Q: A tryptophan sits in a loop at the binding site of our target, a helix-turn-helix transcriptional regulator from a Euryarchaeota archaeon. Here are the sequences.

Target: MGLRRVSAQCRGLVRKMLSRPEQADPGAEASAERMQRRFSDLVDTCSRFARDIVRDAGWSGGSAALFDPVIMNMEIARTVFGKWSLDILTLLYMRQSAGFQEIRRGLGRISSRVLSSKLARMQETGLIRRDVKPTRPPRVSYSLTDHGLTVAKLGEPVFLYLRLSSALGVKPDPSP

Starting binder: NELAKRFEKFADELHNEFKDTLDDFLESPGGPSPKTIKIVINYTKKFAKKFALNVFLFFSFSS

A model of the two together, with the target as the first chain:
Amino acid sequence: MGLRRVSAQCRGLVRKMLSRPEQADPGAEASAERMQRRFSDLVDTCSRFARDIVRDAGWSGGSAALFDPVIMNMEIARTVFGKWSLDILTLLYMRQSAGFQEIRRGLGRISSRVLSSKLARMQETGLIRRDVKPTRPPRVSYSLTDHGLTVAKLGEPVFLYLRLSSALGVKPDPSP
Amino acid sequence: NELAKRFEKFADELHNEFKDTLDDFLESPGGPSPKTIKIVINYTKKFAKKFALNVFLFFSFSS
Repeated sequence: MGLRRVSAQCRGLVRKMLSRPEQADPGAEASAERMQRRFSDLVDTCSRFARDIVRDAGWSGGSAALFDPVIMNMEIARTVFGKWSLDILTLLYMRQSAGFQEIRRGLGRISSRVLSSKLARMQETGLIRRDVKPTRPPRVSYSLTDHGLTVAKLGEPVFLYLRLSSALGVKPDPSP
Repeated sequence: NELAKRFEKFADELHNEFKDTLDDFLESPGGPSPKTIKIVINYTKKFAKKFALNVFLFFSFSS
């Protein structure tokens, strides 16, 4: 599963959705209900896991206050990691490692300045590792840390959301 | 650390379940309907809130 292939599929799906009126189709209704159940189950499983971790870590009473006003916001996730962060994690997950220009080309419309800043932040947070081979000239590559791999896997449905939202041309939940 | 290992195991399980669900979504005969696409967008948006929580917990308990 390549990053460009998934992005192209998402653009095609959204284009099809926008070009066709809604239809009352029993087969489409059944398929939609199946998909709703599968994704709802994923969301519920994730919620139960988080509750179990908090319980087993011994957090009592205060855990609800931690989760409501600060953490349950898509904008926090976008601010800290952004759409490029998940794109970079997914690209490195698929390619194992990549140089700066390989990442830039794989993402497409990102400036070198923005990419450099994002990679530095992701390295700083422990998500990626920067390796420099002492060749002439030196070769720089980036790869996922164990933490980065875990975040990449946890974020796969968010990556899908960002690709579908981008294909719609609408910013995911606006926040200045 | 034991809580970090639980997150790694959960991430593997989530990946496997999501991979099957994603394949079903992307490779449906004739493509997914507009209604299905809207449902997936809505639920993946809900998942993003859980992702933020899980990332926070992961970094809190991994050190």

How do they meet?

A: The minibinder lays two helices against a mostly helical surface, reaching that tryptophan near its C-terminus. All structures and binding effects here are computed, not measured. Substitutions are in the binder, and the residues they contact are the target's. Each design is compared with the template, the best so far.

Q: Ile41 packs against target Tyr161 and Leu164, while Ser60 has no steady partner. Do I41A and S60R make association less stable?

A: Yes, it is predicted to become much less stable. Ala41 only grazes Tyr161, and Arg60 grazes Trp59. Shortening the isoleucine probably leaves a hydrophobic gap.

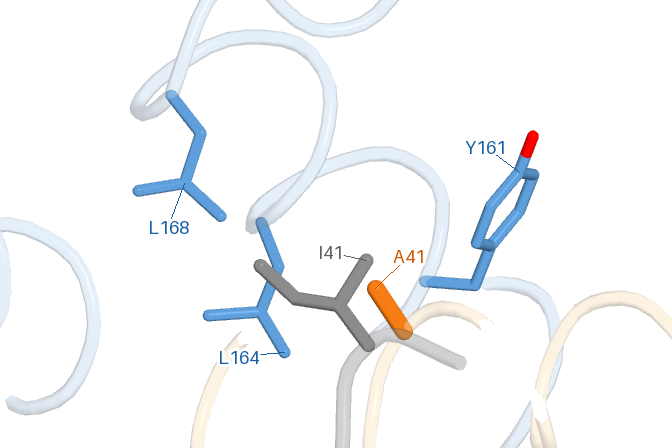
I41A beside target Tyr161, Leu164 and Leu168, with the old side chain gray, the new one orange and target residues blue. Each close-up shows one of several predicted models, with close polar atoms joined by dashes; the text follows the consensus of the predictions, so the two can differ.

Q: Thr36 rests on target Ala32 and Met35, and Ile39 on Ala32 and Gln36. Do T36Q and I39L favour binding or disfavour it?

A: They strongly disfavour it in the model. Gln36 of the binder adds a hydrogen bond to Ser31, while Leu39 keeps only Ala32. Packing elsewhere shifts, so the new shapes may seat the helix less well.

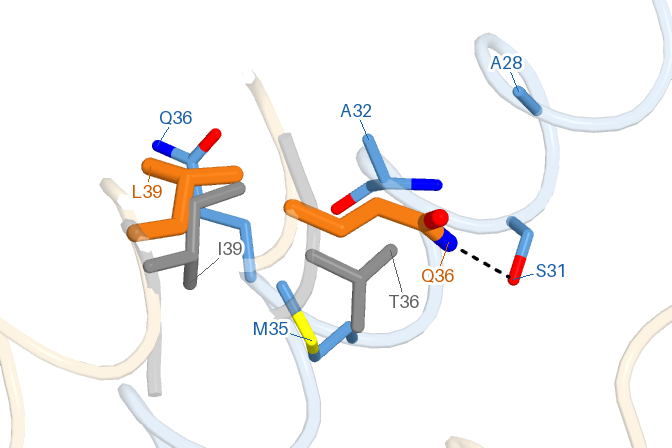
T36Q and I39L near target Ser31, Ala32, Met35 and Gln36.

Q: Phe7 covers target Phe49 and Ile53; Ala11 sits against Thr150, Lys153 and Leu154. What is the consequence of F7T with A11Y?

A: Decline, and a steep one, with no reliable pose predicted. Threonine may cover too little hydrophobic surface, or tyrosine may overfill the alanine's space.

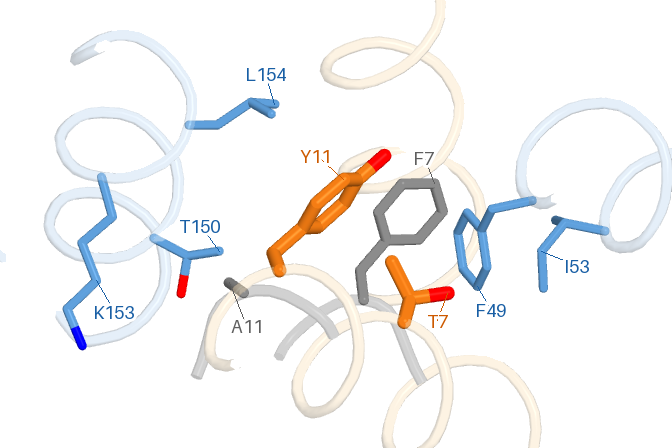
F7T and A11Y with target Phe49, Ile53, Thr150, Lys153 and Leu154.

Q: Leu3 brushes target Ile53 and Ala57, and Ile39 packs on Ala32 and Gln36. Do L3Q and I39A destabilise the complex?

A: No, it is predicted to become more stable, and this becomes the template. Gln3 just brushes Ile53, and Ala39 the target's Gln36. Binder Val40 gains Leu164, and Leu57 gains Trp59. Less bulk at 39 may let the helix settle, though the glutamine could also contribute.

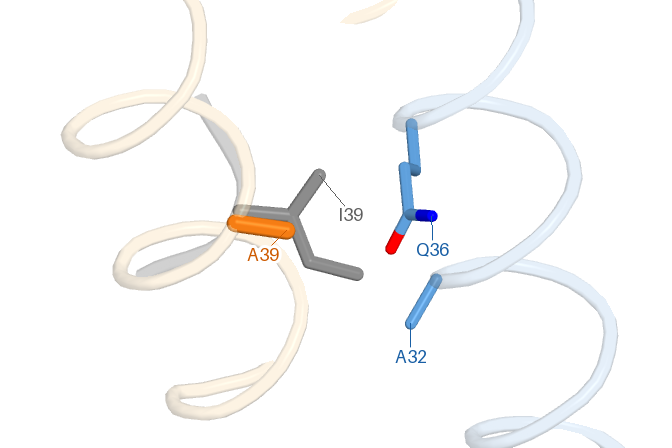
I39A beside target Ala32 and Gln36.

Q: Glu8 grazes target Thr150; Lys45 lies on Tyr161 and forms a salt bridge with Asp173. Are E8K and K45E favourable or unfavourable?

A: Very unfavourable, by prediction. Lys8 still grazes Thr150 and Glu45 keeps Tyr161, but the bridge is gone. Placing a negative charge near an aspartate is one plausible cost.

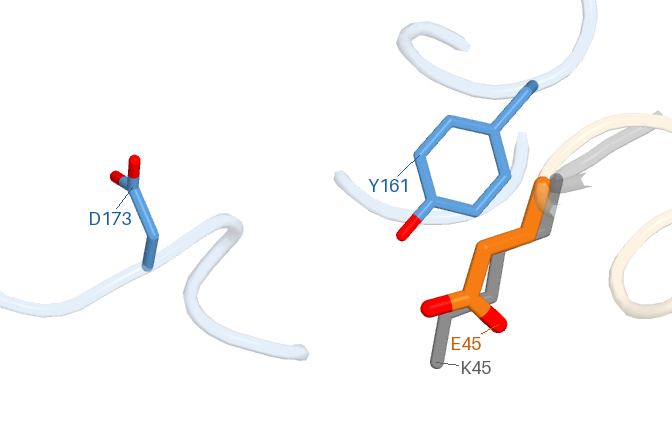
K45E with target Tyr161 and Asp173.

Q: Leu26 touches target Gln9. Phe51 fills a pocket of Val80, Phe81, Leu86, Val151, Leu154, Gly155 and Val158. A verdict on L26N with F51L?

A: Decline. The predicted loss is large, and the pose becomes uncertain. Leucine is hydrophobic but probably too small for this pocket, although Asn26 may share responsibility.

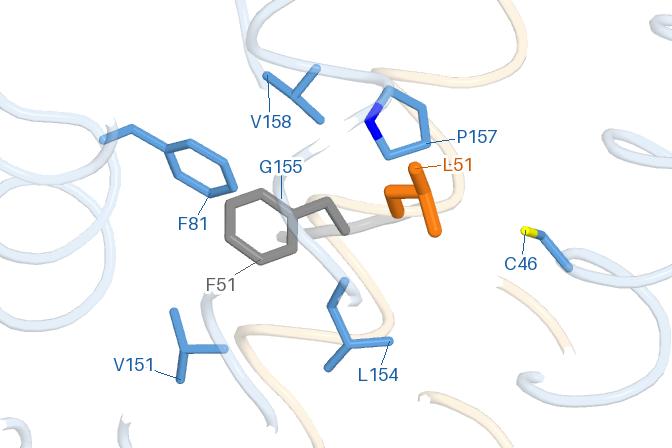
F51L among target Phe81, Val151, Leu154, Gly155 and Val158.

Q: Phe10 packs on target Thr45, Cys46, Phe49 and Leu154. Lys35 touches Ala32 and pairs with Glu29. Do F10Y and K35E make association less stable?

A: Yes, far less in the model. Tyr10 loses Thr45, and Glu35 gives up both partners, barely reaching the target's Gln36. The added hydroxyl may suit this largely nonpolar patch poorly, and Glu29 may repel the new glutamate.

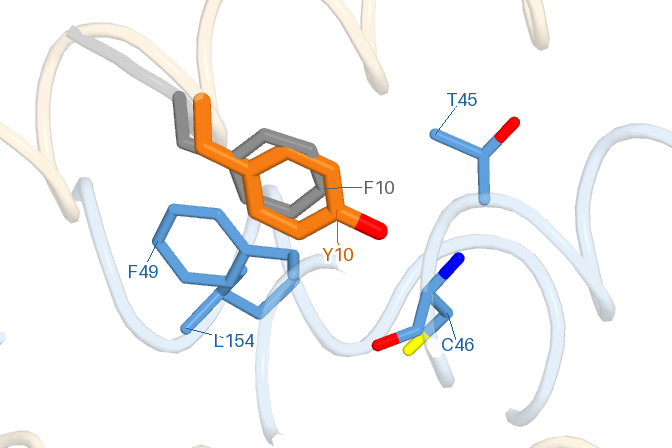
F10Y against target Thr45, Cys46, Phe49 and Leu154.

Q: Phe25 lies on target Met35 and Leu164, and Lys45 still has Tyr161 and Asp173. Which way do F25R and K45V move binding?

A: Sharply against it, with no dependable pose computed. Arginine brings charge to a greasy patch and valine cannot form a salt bridge, so either could be at fault.

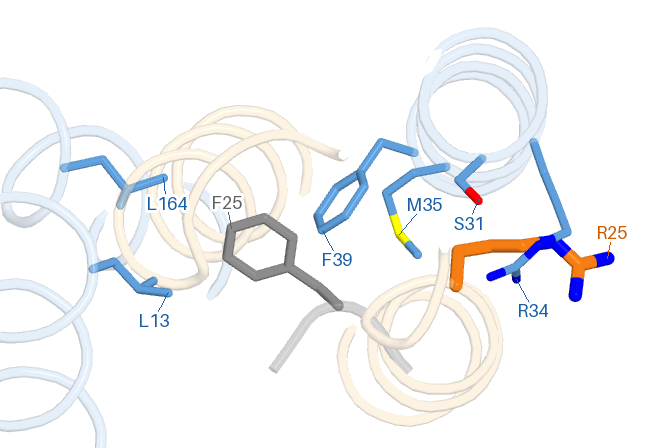
F25R laid onto the earlier design's pose, near target Leu13, Met35, Phe39 and Leu164.

Q: Arg6 packs on target Ile53 and bridges to Asp56. Tyr43 hydrogen-bonds to Gln36 and packs against it, Phe39 and Ser40. How would you sum up R6K with Y43H?

A: A large predicted decline. Lys6 keeps the bridge but loses Ile53; His43 keeps the packing but loses the hydrogen bond. Matching charge or ring character alone seems insufficient.

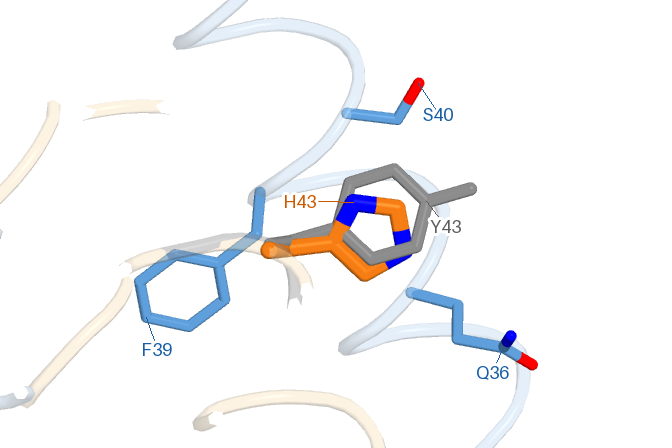
Y43H beside target Gln36, Phe39 and Ser40.

Q: Lys35 has its target partners Glu29 and Ala32, and Phe61 contacts Ile53, Ala57 and Trp59. Does K35E with F61L weaken association?

A: Yes, it is expected to weaken greatly. Glu35 has no steady contact, and Leu61 loses Ala57. Both designs carrying K35E fare badly, which points to the lost charge pair without isolating it.

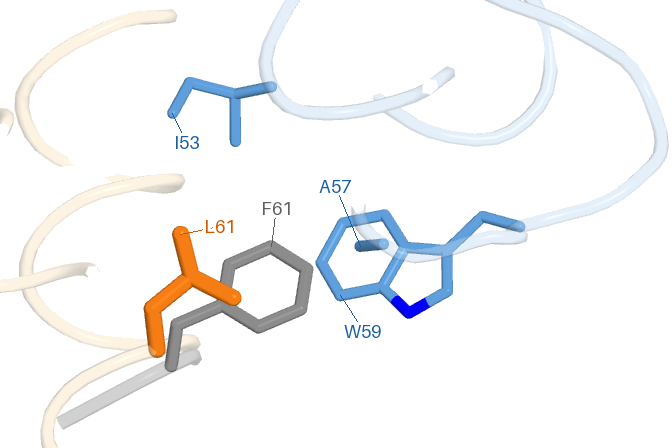
F61L with target Ile53, Ala57 and Trp59.

Q: Glu8 grazes target Thr150, and Phe25 covers Met35 and Leu164. Do E8D and F25V favour binding or disfavour it?

A: They heavily disfavour it in the prediction, leaving the pose uncertain. Neither arginine nor valine reproduces the broad nonpolar ring at 25, which may be the common problem, though each comes with another substitution.

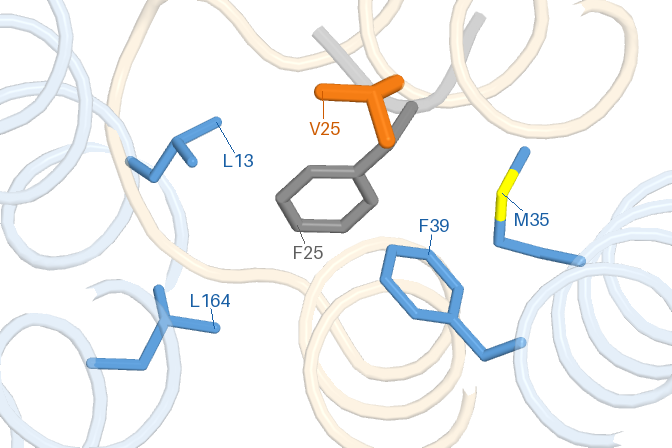
F25V laid onto the earlier design's pose, near target Leu13, Met35, Phe39 and Leu164.

Q: Ser28, in the binder's loop, has no steady partner, and Ser60 now just reaches target Trp59. A verdict on S28E with S60R?

A: Improvement, as predicted, and this is the new template. Glu28 hydrogen-bonds to Ser31, Arg60 packs on Trp59, and binder Glu27 gains a salt bridge to Arg5. Longer side chains apparently reach partners that serine cannot. S60R also accompanied I41A, so that earlier loss more likely reflects the missing isoleucine.

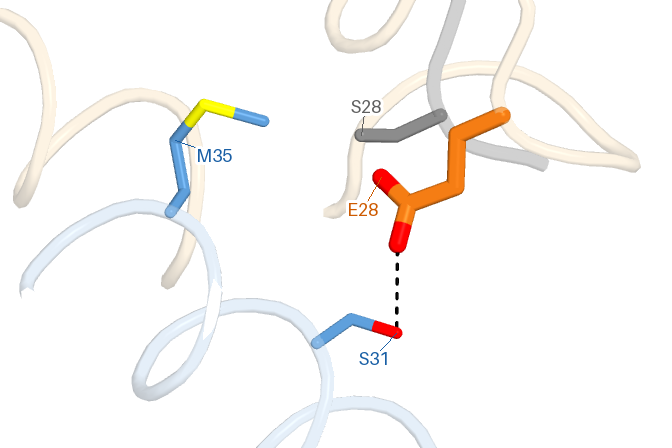
S28E near target Ser31 and Met35.

Q: Asp20 barely reaches target Arg38. Thr36 packs on Ala32 and Met35 and hydrogen-bonds to the Ala32 backbone. Do D20E and T36G make the complex less stable?

A: Yes, much less, as modelled. Glu20 remains marginal, and Gly36 only grazes Ala32. Glycine lacks a side chain and tends to loosen helices. Since the design with glutamine here also suffers, threonine may be just the size that fits.

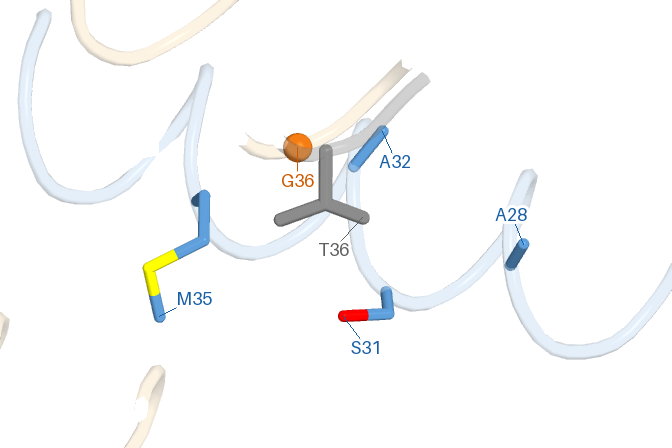
T36G beside target Ala28, Ser31, Ala32 and Met35.

Q: Phe51 occupies its pocket, and Leu53 touches target Ala50 and Leu66. Do F51N and L53K help binding or hinder it?

A: They hinder it severely in the model, which finds no convincing pose. Both put polar groups against hydrophobic surface, and asparagine, like leucine, probably underfills the pocket.

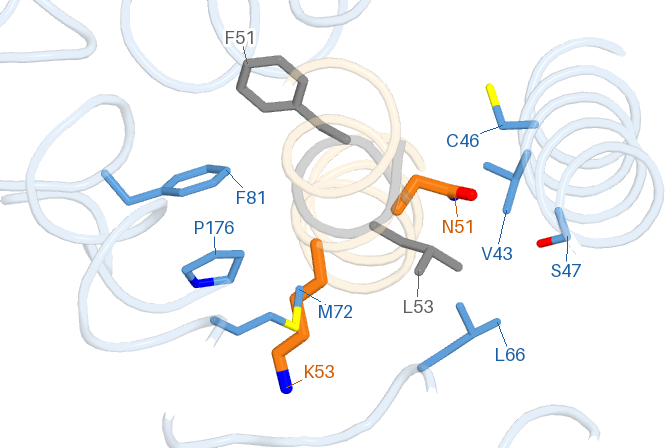
F51N and L53K laid onto the earlier design's pose, with target Cys46, Leu66, Met72 and Phe81.

Q: Glu8 now packs on target Thr150, and Phe18 on Phe39, Glu156, Pro157 and Leu160. E8R with F18L?

A: Decline, predicted to be large. Arg8 barely meets Thr150, and Leu18 loses Pro157 and Leu160, suggesting that the ring's reach matters. Every design altering Glu8 does poorly, but each also alters a better-connected residue.

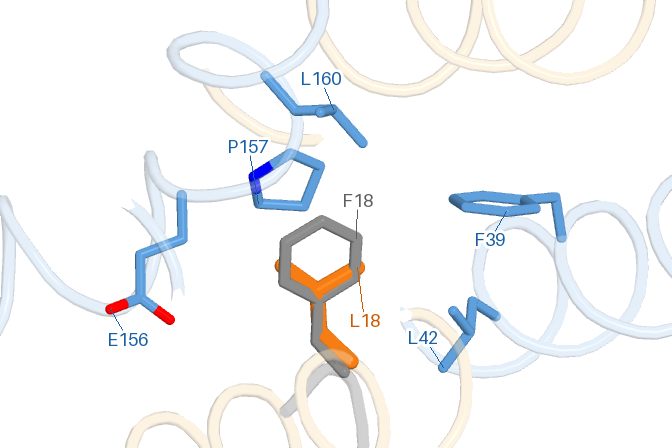
F18L among target Phe39, Glu156, Pro157 and Leu160.

Q: Lys19 brushes target Met1 and Gly2, and Arg60 lies on Trp59. Do K19R and R60K make association less stable?

A: Yes, markedly so in the prediction. Arg19 brushes Glu156 instead, and Lys60 still packs on Trp59. Binder Leu22 loses Gly2 and Val6, and Asp23 its bridge to Arg5. Arginine's flat end may suit tryptophan better, but the contacts do not clearly explain so large a loss.

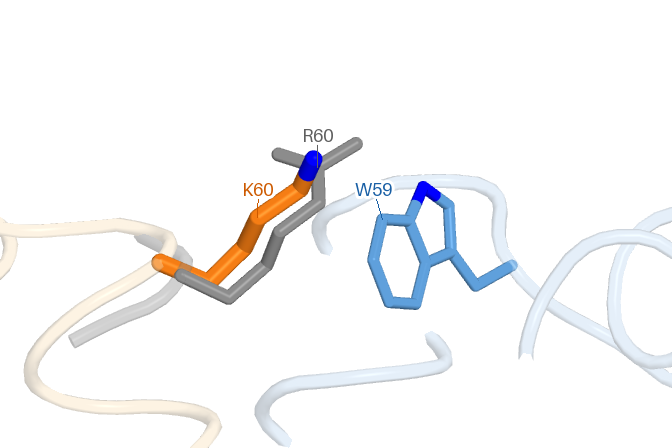
R60K beside target Trp59.

Q: Which design is best overall?

A: The template carrying L3Q, I39A, S28E and S60R, with a confident modelled interface and predicted binding far better than the starting binder's.

Final binder: NEQAKRFEKFADELHNEFKDTLDDFLEEPGGPSPKTIKAVINYTKKFAKKFALNVFLFFRFSS

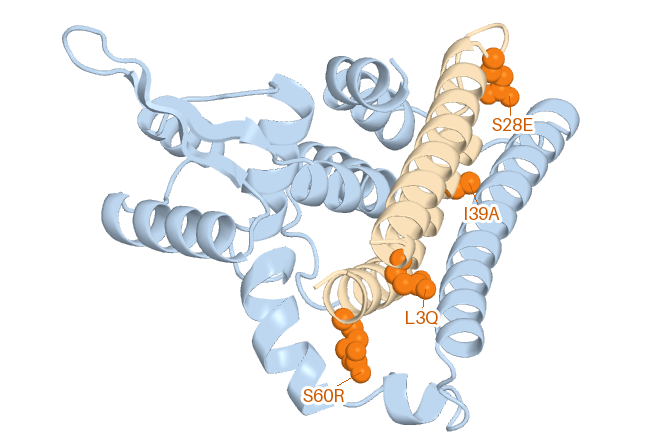
The final complex, with the target pale blue, the binder pale orange and side chains that differ from the start as orange spheres.

Q: What does this target want from a binder?

A: The predictions favour a broad hydrophobic core: phenylalanine at binder positions 7, 10, 18, 25 and 61, and especially in the deep pocket at 51, supported by Ile41 and Leu53. They favour compact residues at 11 and 39, and threonine at 36.

Around that core, they favour binder Arg6 by target Asp56, Lys35 by Glu29, Lys45 on Tyr161, Tyr43 bonding to Gln36, Glu28 reaching Ser31, and Arg60 on Trp59. They argue against shrinking the aromatic anchors, burying polar groups, reversing paired charges or assuming that similar residues are interchangeable. Because the substitutions come in pairs, each single-position preference remains an inference.